# Mutating a minibinder against a YutG/PgpA domain-containing protein

The target is a YutG/PgpA domain-containing protein from Euryarchaeota.

Target sequence: MNAQELLQKLESKGVTLEAMLDTAMELYIGEEKEAAREKLRGLMLRYLNDINVQALLMAALLLEEGFKVEGDPVNLVADELIGINLAEYIGGKMALFNFFYYDTRKPGILAELPPFLDDAIGGFIAGCMTKLFEGEL

Starting binder sequence: SRERLRAALKRFEGFLEEALRQGKTPDDPSFVEIAKQFTAEELRVIVRKYPFFQDFAKEVMGIDPNQ

In silico complex, binder last:
């Protein structure tokens, strides 16, 4: 699988690259916001080609479509674990602070996505946002 | 200099590692005390990488760190 094939699957659920960028940029702090958006686009495309990122995003997509439980399973945390692993894999363990921040604020599309996609896309975004700054100092 | 700002960012990340060990969430009020240990210039760099920290930085600086 490549980044374009993965993006097609995400787009079928309303998750476009532009929507993820818009979502991430709502919480961007700093000058040169347009330049940062383009750096973030390149970084997101890079990680969409990463096999581990692909596997974790695909797991969320498949679970969202196929994993149905009756009732209200208050002990279900698998969606959060997927988001945590995406954020940490991309941005390191400090990205978890940004992941929990996005989970609380739910900018952009994160407010509209179902549970597995919400956490997975939030984790992908938080990881990439944390990584964006890594080389600038 | 860039070297001082890199060191400040690394020092801040040390505080984050300790916060993770303690099970703190991003809204923990003790982050205000952490923010007091950095200059305004350092806090501006910190909040670019860690946006969750911006409200704590603003409280200590008295102005928006993003301007």
């Amino acid at each position: 699988m490549n980044a374009q094939e993965l993006l097609q699957k995400l787009e079928s659920k309303g998750v476009t690259l532009e929507a993820m960028l818009d979502t991430a940029m709502e919480l961007y702090i700093g000058e040169e916001k347009e330049a940062a958006r383009e750096k973030l686009r390149g970084l997101m495309l890079r990680y969409l080609n990463d096999i581990n990122v692909q596997a974790l995003l695909m797991a969320a997509l498949l679970l969202e479509e196929g994993f149905k439980v009756e009732g209200d399973p208050v002990n279900l945390v698998a969606d959060e674990l997927i988001g945590i692993n995406l954020a940490e894999y991309i941005g390191g363990k400090m990205a978890l602070f940004n992941f929990f921040y996005y989970d609380t604020r739910k900018p952009g599309i994160l407010a509209e996505l179902p549970p597995f996609l919400d956490d997975a896309i939030g984790g992908f975004i938080a990881g990439c946002m944390t990584k964006l700054f890594e080389g600038e100092l | 200099s860039r070297e001082r700002l890199r060191a400040a960012l690394k020092r801040f990340e040390g505080f984050l590692e300790e916060a993770l060990r303690q099970g703190k969430t991003p809204d923990d009020p003790s982050f205000v005390e952490i923010a007091k240990q950095f200059t305004a210039e350092e806090l501006r760099v910190i909040v670019r990488k860690y946006p969750f920290f911006q409200d704590f930085a603003k409280e200590v600086m008295g102005i928006d760190p993003n301007q």

All structures and binding effects here are computed rather than measured, so they may be mistaken.

## 1. K to F at position 49

The starting design is our first reference. Its K49, in helix 3, lies against target F133 and hydrogen-bonds through its backbone to target N98. Relative to the reference, phenylalanine here weakens the predicted association. The variant cannot be placed reliably on the target, so I can only suggest that a rigid ring fits poorly where a flexible, charged chain sat.

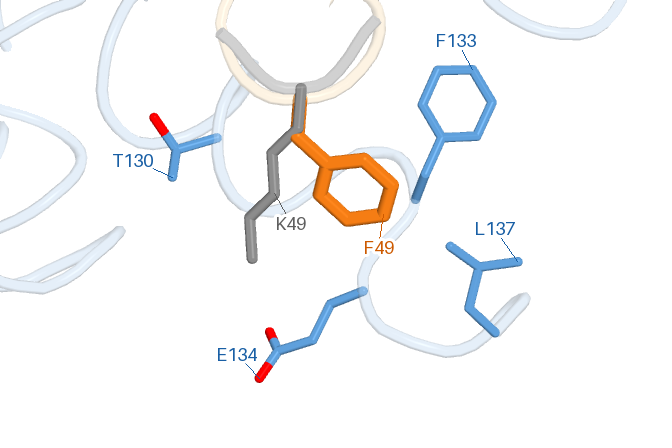
K to F at position 49, with the old side chain in gray, the new one in orange, and target T130, F133, E134 and L137 in blue. In every panel, a dashed line is a polar contact in that particular model; the discussion ignores those that don't recur across predictions.

## 2. R to A at position 48

Next door in helix 3, R48 touches target G30 and F133. Following its truncation to alanine, predicted binding is reduced. A48 still reaches F133 but not G30, while binder K49 comes off F133 and binder R2 loses its hydrogen bond to the backbone of target E136. New contacts from binder Y50 and Q54 apparently do not make up for the long arginine side chain.

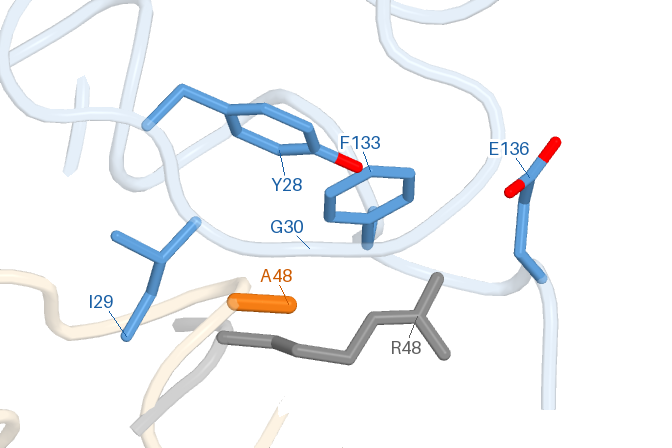
R to A at position 48, near target I29, G30, F133 and E136.

## 3. L to M at position 5 and E to R at position 13

Both residues are in helix 1, where L5 grazes target L137 and E13 just reaches target M94. Predicted binding strength for this variant is far lower than for the reference, and no dependable docking emerges. Such marginal contacts do not explain so large a loss. The charge reversal might disturb the binder's own electrostatics, but I cannot separate the two mutations.

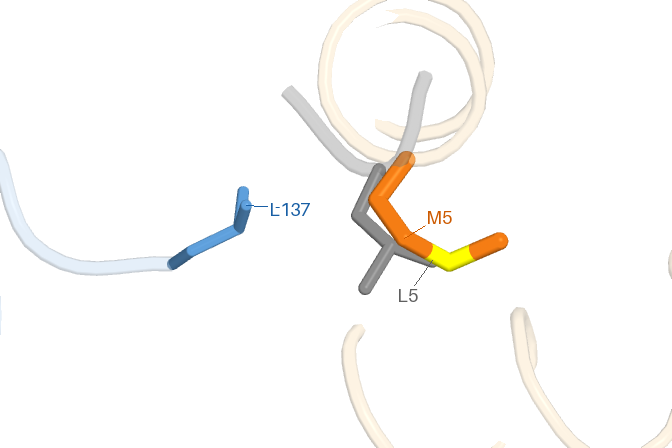
L to M at position 5, beside target L137.

## 4. Y to K at position 50

Y50 sits in the loop after helix 3 and rests on target M94. The calculation places the lysine variant far below the reference, with no clear binding geometry. Aromatic rings pack well against methionine, so the likely cost is trading a broad, mostly nonpolar surface for a charge that prefers water.

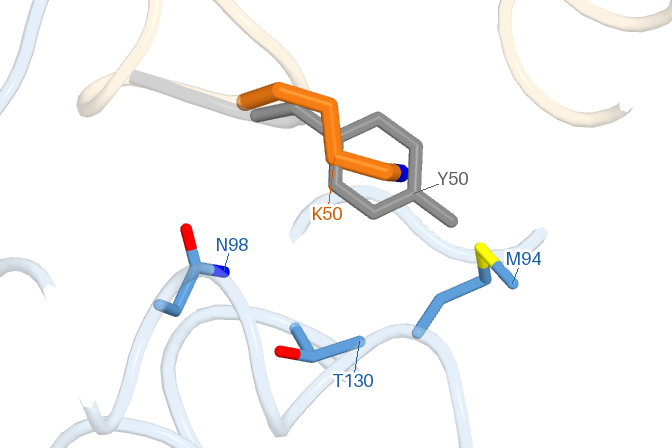
Y to K at position 50, with target M94, N98 and T130.

## 5. L to M at position 5 and R to P at position 48

This variant changes L5, at the fringe of target L137, together with R48, which lies on target G30 and F133. In the prediction, the double mutant looks like a step backward. There is no trustworthy complex to inspect. Proline removes both the arginine side chain and a backbone NH from helix 3, which could distort the helix, although the methionine may share the blame.

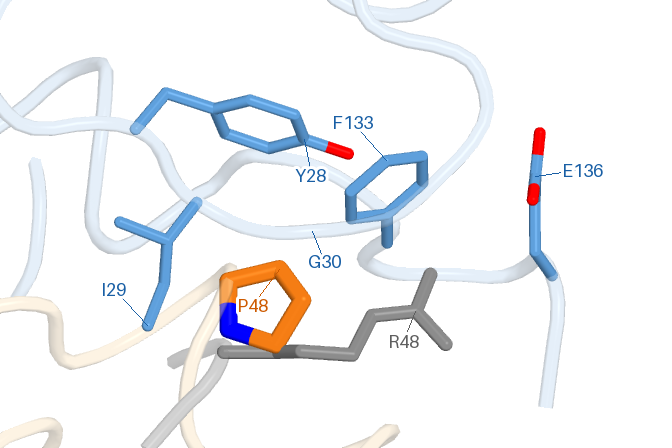
R to P at position 48, near target I29, G30, F133 and E136.

## 6. R to D at position 48

Here the arginine against target G30 and F133 gives way to a short, acidic residue. Relative to the reference, this weakens the modelled association. As with alanine, position 48 keeps F133 and loses G30, and binder K49 slips off F133. Binder Q54 and P65 pick up contacts at target L27 and I29, respectively, without rescuing it. Arginine's reach, and perhaps its positive charge near target E136, seem to suit this site.

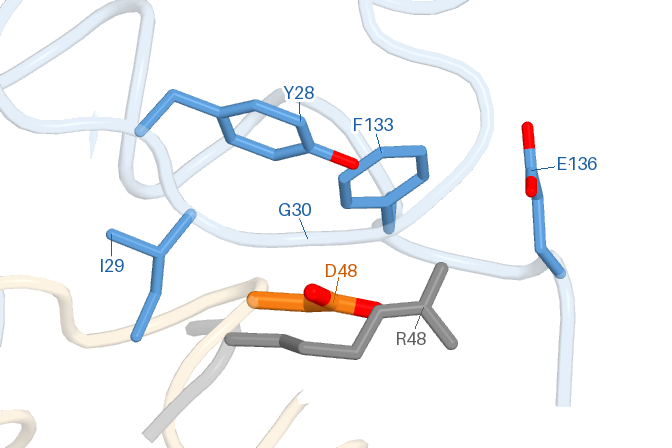
R to D at position 48, with target Y28, I29, G30, F133 and E136.

## 7. E to F at position 13 and K to R at position 49

E13 only brushes target M94, whereas K49 engages target N98 and F133. Following the two mutations, computed binding is reduced, and the binder's placement becomes uncertain. Arginine preserves the charge at position 49 but has a bulkier tip. That may matter, or the new ring on helix 1 may be responsible.

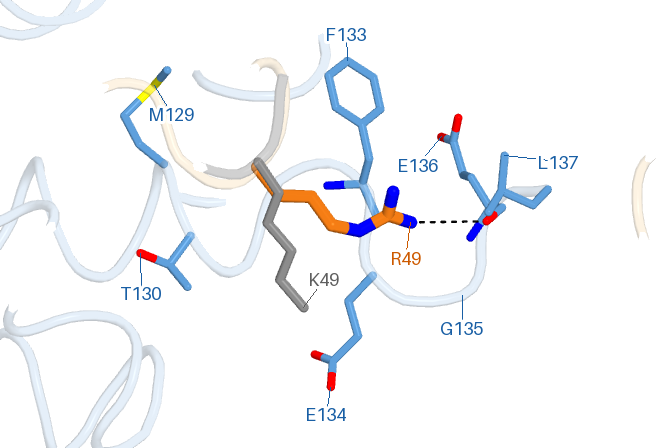
K to R at position 49, near target M129, T130 and F133 through L137.

## 8. K to L at position 49

Now K49 changes alone, so leucine takes its place beside target F133 and N98. Predicted binding seems far weaker than for the reference, again without a convincing docked structure. Both leucine and phenylalanine lose here, which suggests that a nearby target ring is not reason enough to go hydrophobic. Lysine offers a slender aliphatic stem and a charged tip, which could suit the neighbouring target E134.

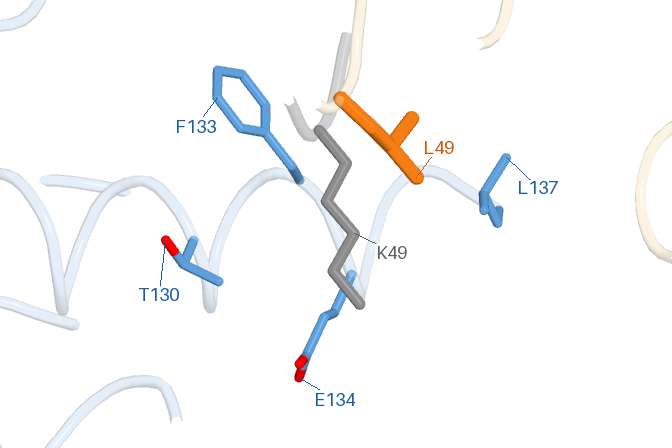
K to L at position 49, with target T130, F133, E134 and L137.

## 9. Q to K at position 54

Q54, in helix 4, leans on target I29 and hydrogen-bonds to target Y101. Honestly, the lysine mutant looks like a wash in the prediction, and it is not kept. K54 retains the I29 contact but drops the hydrogen bond. I infer that this bond is dispensable here, and that either residue's methylenes can cover the isoleucine.

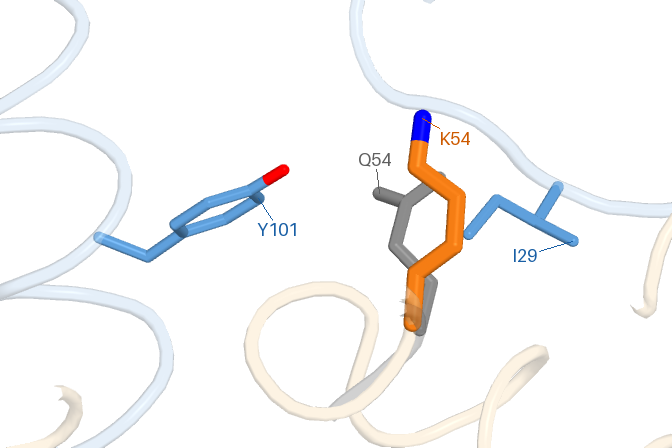
Q to K at position 54, beside target I29 and Y101.

## 10. E to V at position 13 and L to K at position 16

In helix 1, E13 is at the edge of target M94, while L16 sits against both M94 and F97. The calculation puts this pair far below the reference and leaves the binding mode unresolved. I suspect the charge introduced against a nonpolar patch, though valine is also a mediocre helix former.

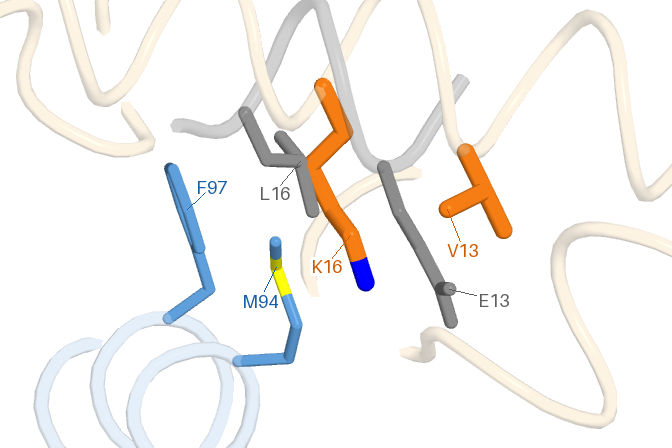
L to K at position 16 and E to V at position 13, near target M94 and F97.

## 11. L to K at position 16

This variant isolates the replacement of L16, the leucine on target M94 and F97. Relative to the reference, it greatly weakens the predicted association, and no reliable complex results. Lysine alone is thus enough for a large loss. Burying its amino group against methionine and phenylalanine would probably strip away water with no partner to compensate.

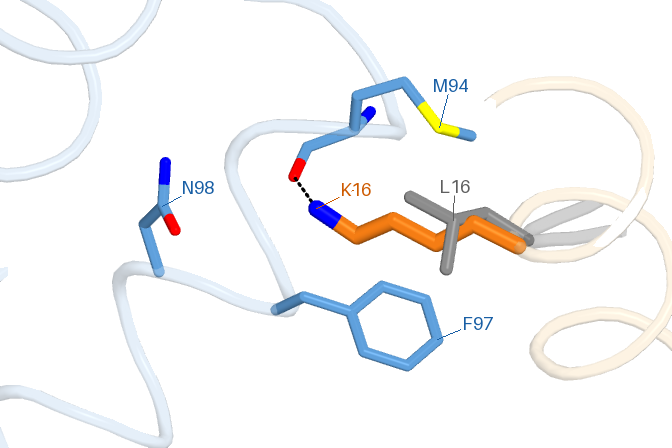
L to K at position 16, with target M94, F97 and N98.

## 12. P to S at position 26 and F to H at position 56

P26, in the loop after helix 1, contacts target F97 and F100; F56, in helix 4, has no persistent contact with the target. Following these mutations, predicted binding is greatly enhanced, and the variant becomes the reference.

S26 hydrogen-bonds to the backbone of target F97 and lies against Y101, while binder F52 gains a backbone hydrogen bond to target N98. H56 stays out of the interface. Serine may let the loop settle against the target helix, and histidine may shift helix 4, but neither can take the credit alone.

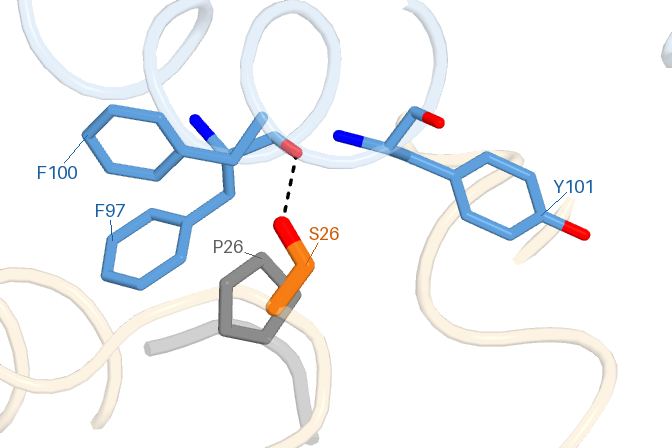
P to S at position 26, near target F97, F100 and Y101.

## 13. F to H at position 15

F15 belongs to helix 1 but makes no lasting contact with the target. Computed binding strength for the histidine variant seems level with the reference, so F15 stays. H15 does not engage the target either, and a contact between binder E17 and target M94 disappears, apparently at little cost.

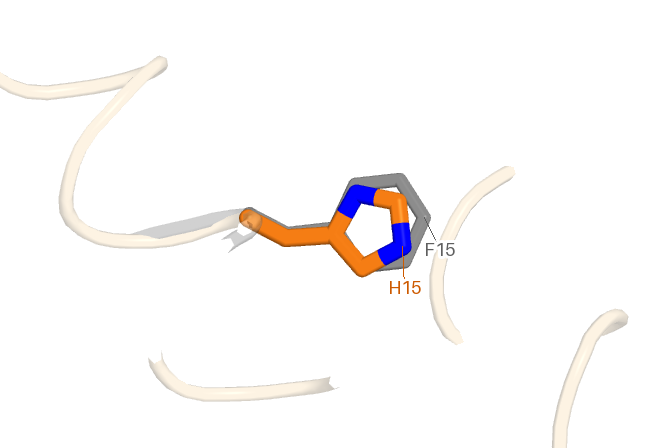
F to H at position 15, with no target residue close enough to draw.

## 14. F to L at position 53

F53 lies in helix 4 between two interface residues, without steadily touching the target itself. The prediction places the leucine variant above the reference, and the mutation is carried forward. L53 also stays off the target, but binder P51 now meets target N98. A smaller hydrophobic side chain may repack the binder so that the start of helix 4 seats better.

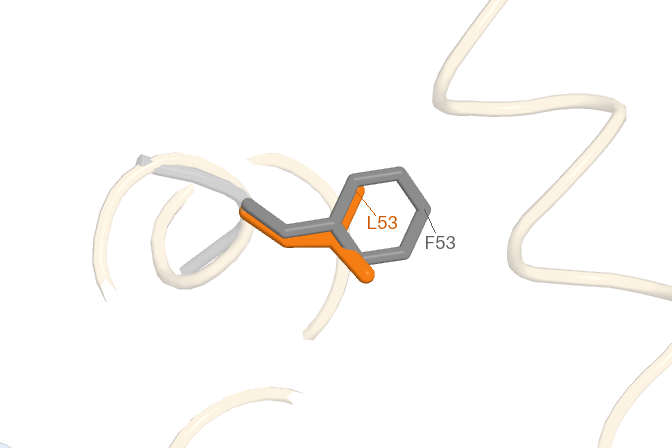
F to L at position 53, with no target residue near enough to show.

## 15. D to P at position 64

D64 is in the C-terminal loop and has no regular partner on the target. The proline mutant looks like an improvement in predicted binding and becomes the reference. P64 makes no steady contact either, but its neighbour P65 now rests on target I29. Meanwhile, binder R2 and S26 lose their hydrogen bonds to the backbones of target E136 and F97, and binder R48 leaves target G30. The contacts alone do not explain the gain; proline may stiffen the tail in a useful conformation.

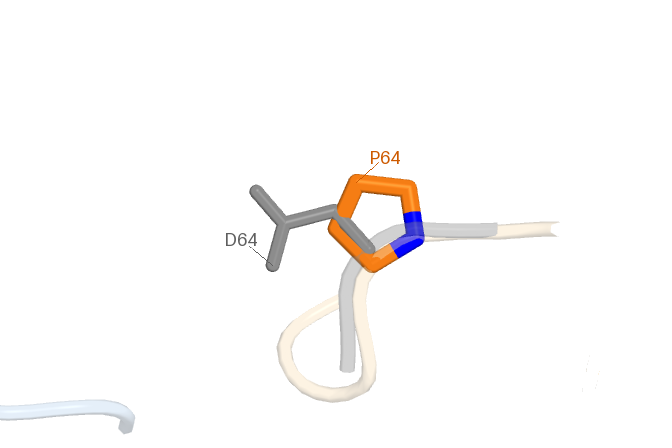
D to P at position 64, with no target residue in drawing range.

## 16. P to F at position 65

The adjacent P65, the loop residue on target I29, becomes phenylalanine. Relative to the reference, this weakens the computed association. F65 still touches I29, and binder P51 and D55 gain contacts with target Y101. However, binder L5, L20 and S26 lose their packing against target L137, L96 and Y101, respectively. These scattered changes suggest that a larger ring or a looser tail shifts the whole binder.

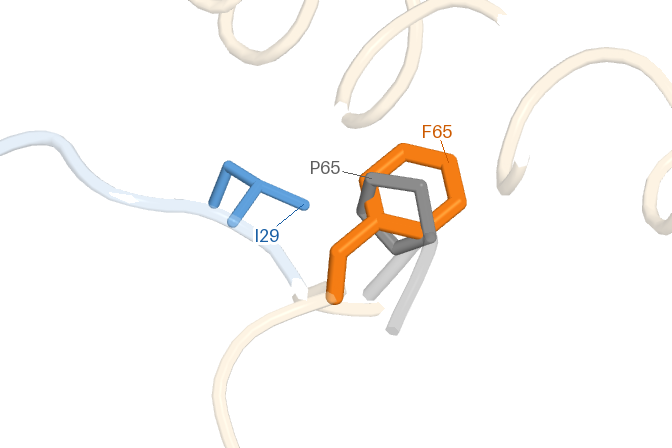
P to F at position 65, beside target I29.

## 17. F to M at position 31 and D to Y at position 55

F31, in helix 2, meets the ring of target F97, and D55, in helix 4, forms a salt bridge with target R105. Following both mutations, predicted binding is sharply reduced. M31 still contacts F97, while Y55 merely lies against R105. Among other rearrangements, binder S26 switches its hydrogen bond from the backbone of target Y101 to that of F97, and binder Q54 loses one to target L27. The missing charge pair is a plausible cause, but so is the missing ring at position 31.

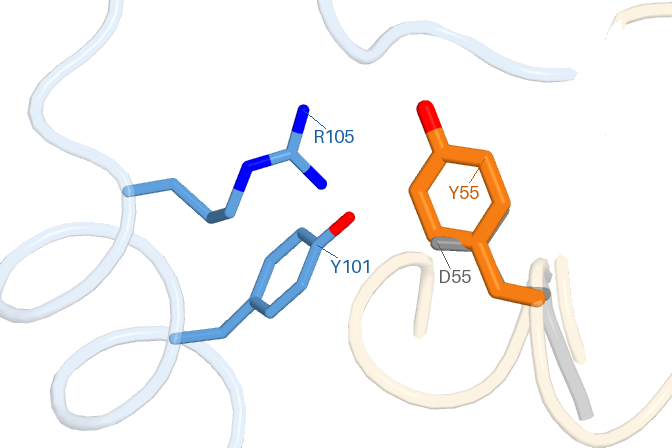
D to Y at position 55, near target Y101 and R105.

## 18. S to T at position 26

In the current reference, the loop residue S26 nestles against target Y101 and hydrogen-bonds to its backbone. Expected binding strength for the threonine variant is far lower than for the reference. T26 touches target F97 instead and makes no hydrogen bond to the target, while binder L5, L9 and L20 lose target L137, F133 and L96, respectively. The extra methyl probably keeps the hydroxyl from its partner and unsettles helix 1.

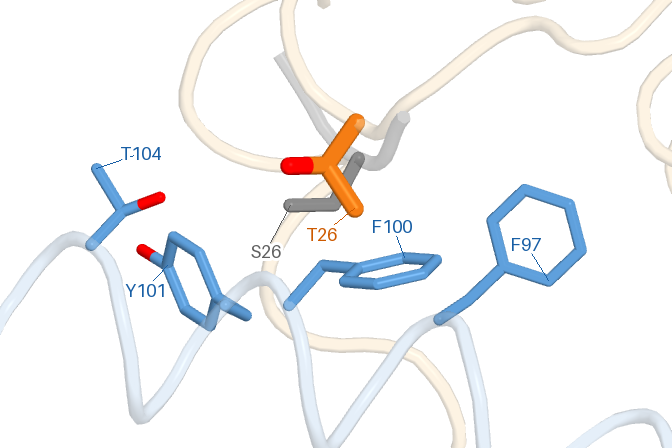
S to T at position 26, with target F97, F100, Y101 and T104.

## The resulting design

The best design is variant 15, predicted to bind far better than the start, with a confidently modelled interface. It carries P to S at position 26, F to L at position 53, F to H at position 56 and D to P at position 64.

Final binder sequence: SRERLRAALKRFEGFLEEALRQGKTSDDPSFVEIAKQFTAEELRVIVRKYPFLQDHAKEVMGIPPNQ

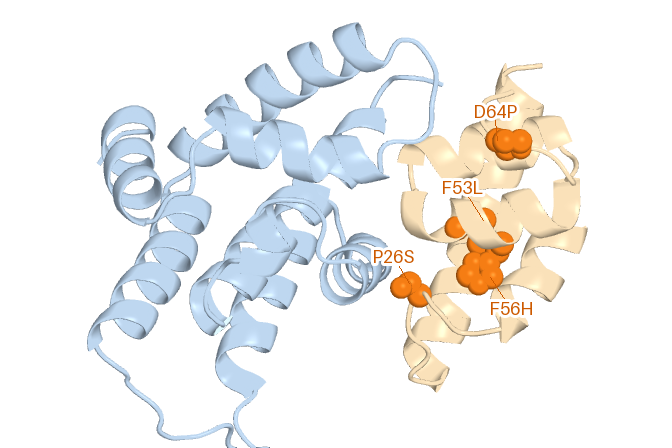
The whole final complex, with the target in pale blue, the binder in pale orange and the side chains that differ from the start as orange spheres.

## What this target wants from a binder

The predictions favor nonpolar cover for target M94 and F97, supplied by binder L16, A19, L20, F31, Y50 and F52. Nearby, they favor a small serine at position 26 against target Y101, and the best design keeps an acidic D55 opposite target R105.

Around target F133, the preference is for long, basic side chains. Binder R48 ends up salt-bridged to target E136, and binder K49 lies along target T130 and F133, while the backbones of K49 and F52 hold target N98. Binder L5, R6, L9 and V45 cover the F133 and L137 surface. Target I29 is met by binder V47, Q54, P65 and N66, with lysine tolerated at position 54 and proline favored at both 64 and 65.

The modelling argues against lysine at positions 16 and 50, short residues at 48, hydrophobic replacements at 49, threonine at 26 and phenylalanine at 65. It also rewards looking just behind the interface, where leucine at 53 and proline at 64 each improve predicted binding without a steady target contact of their own.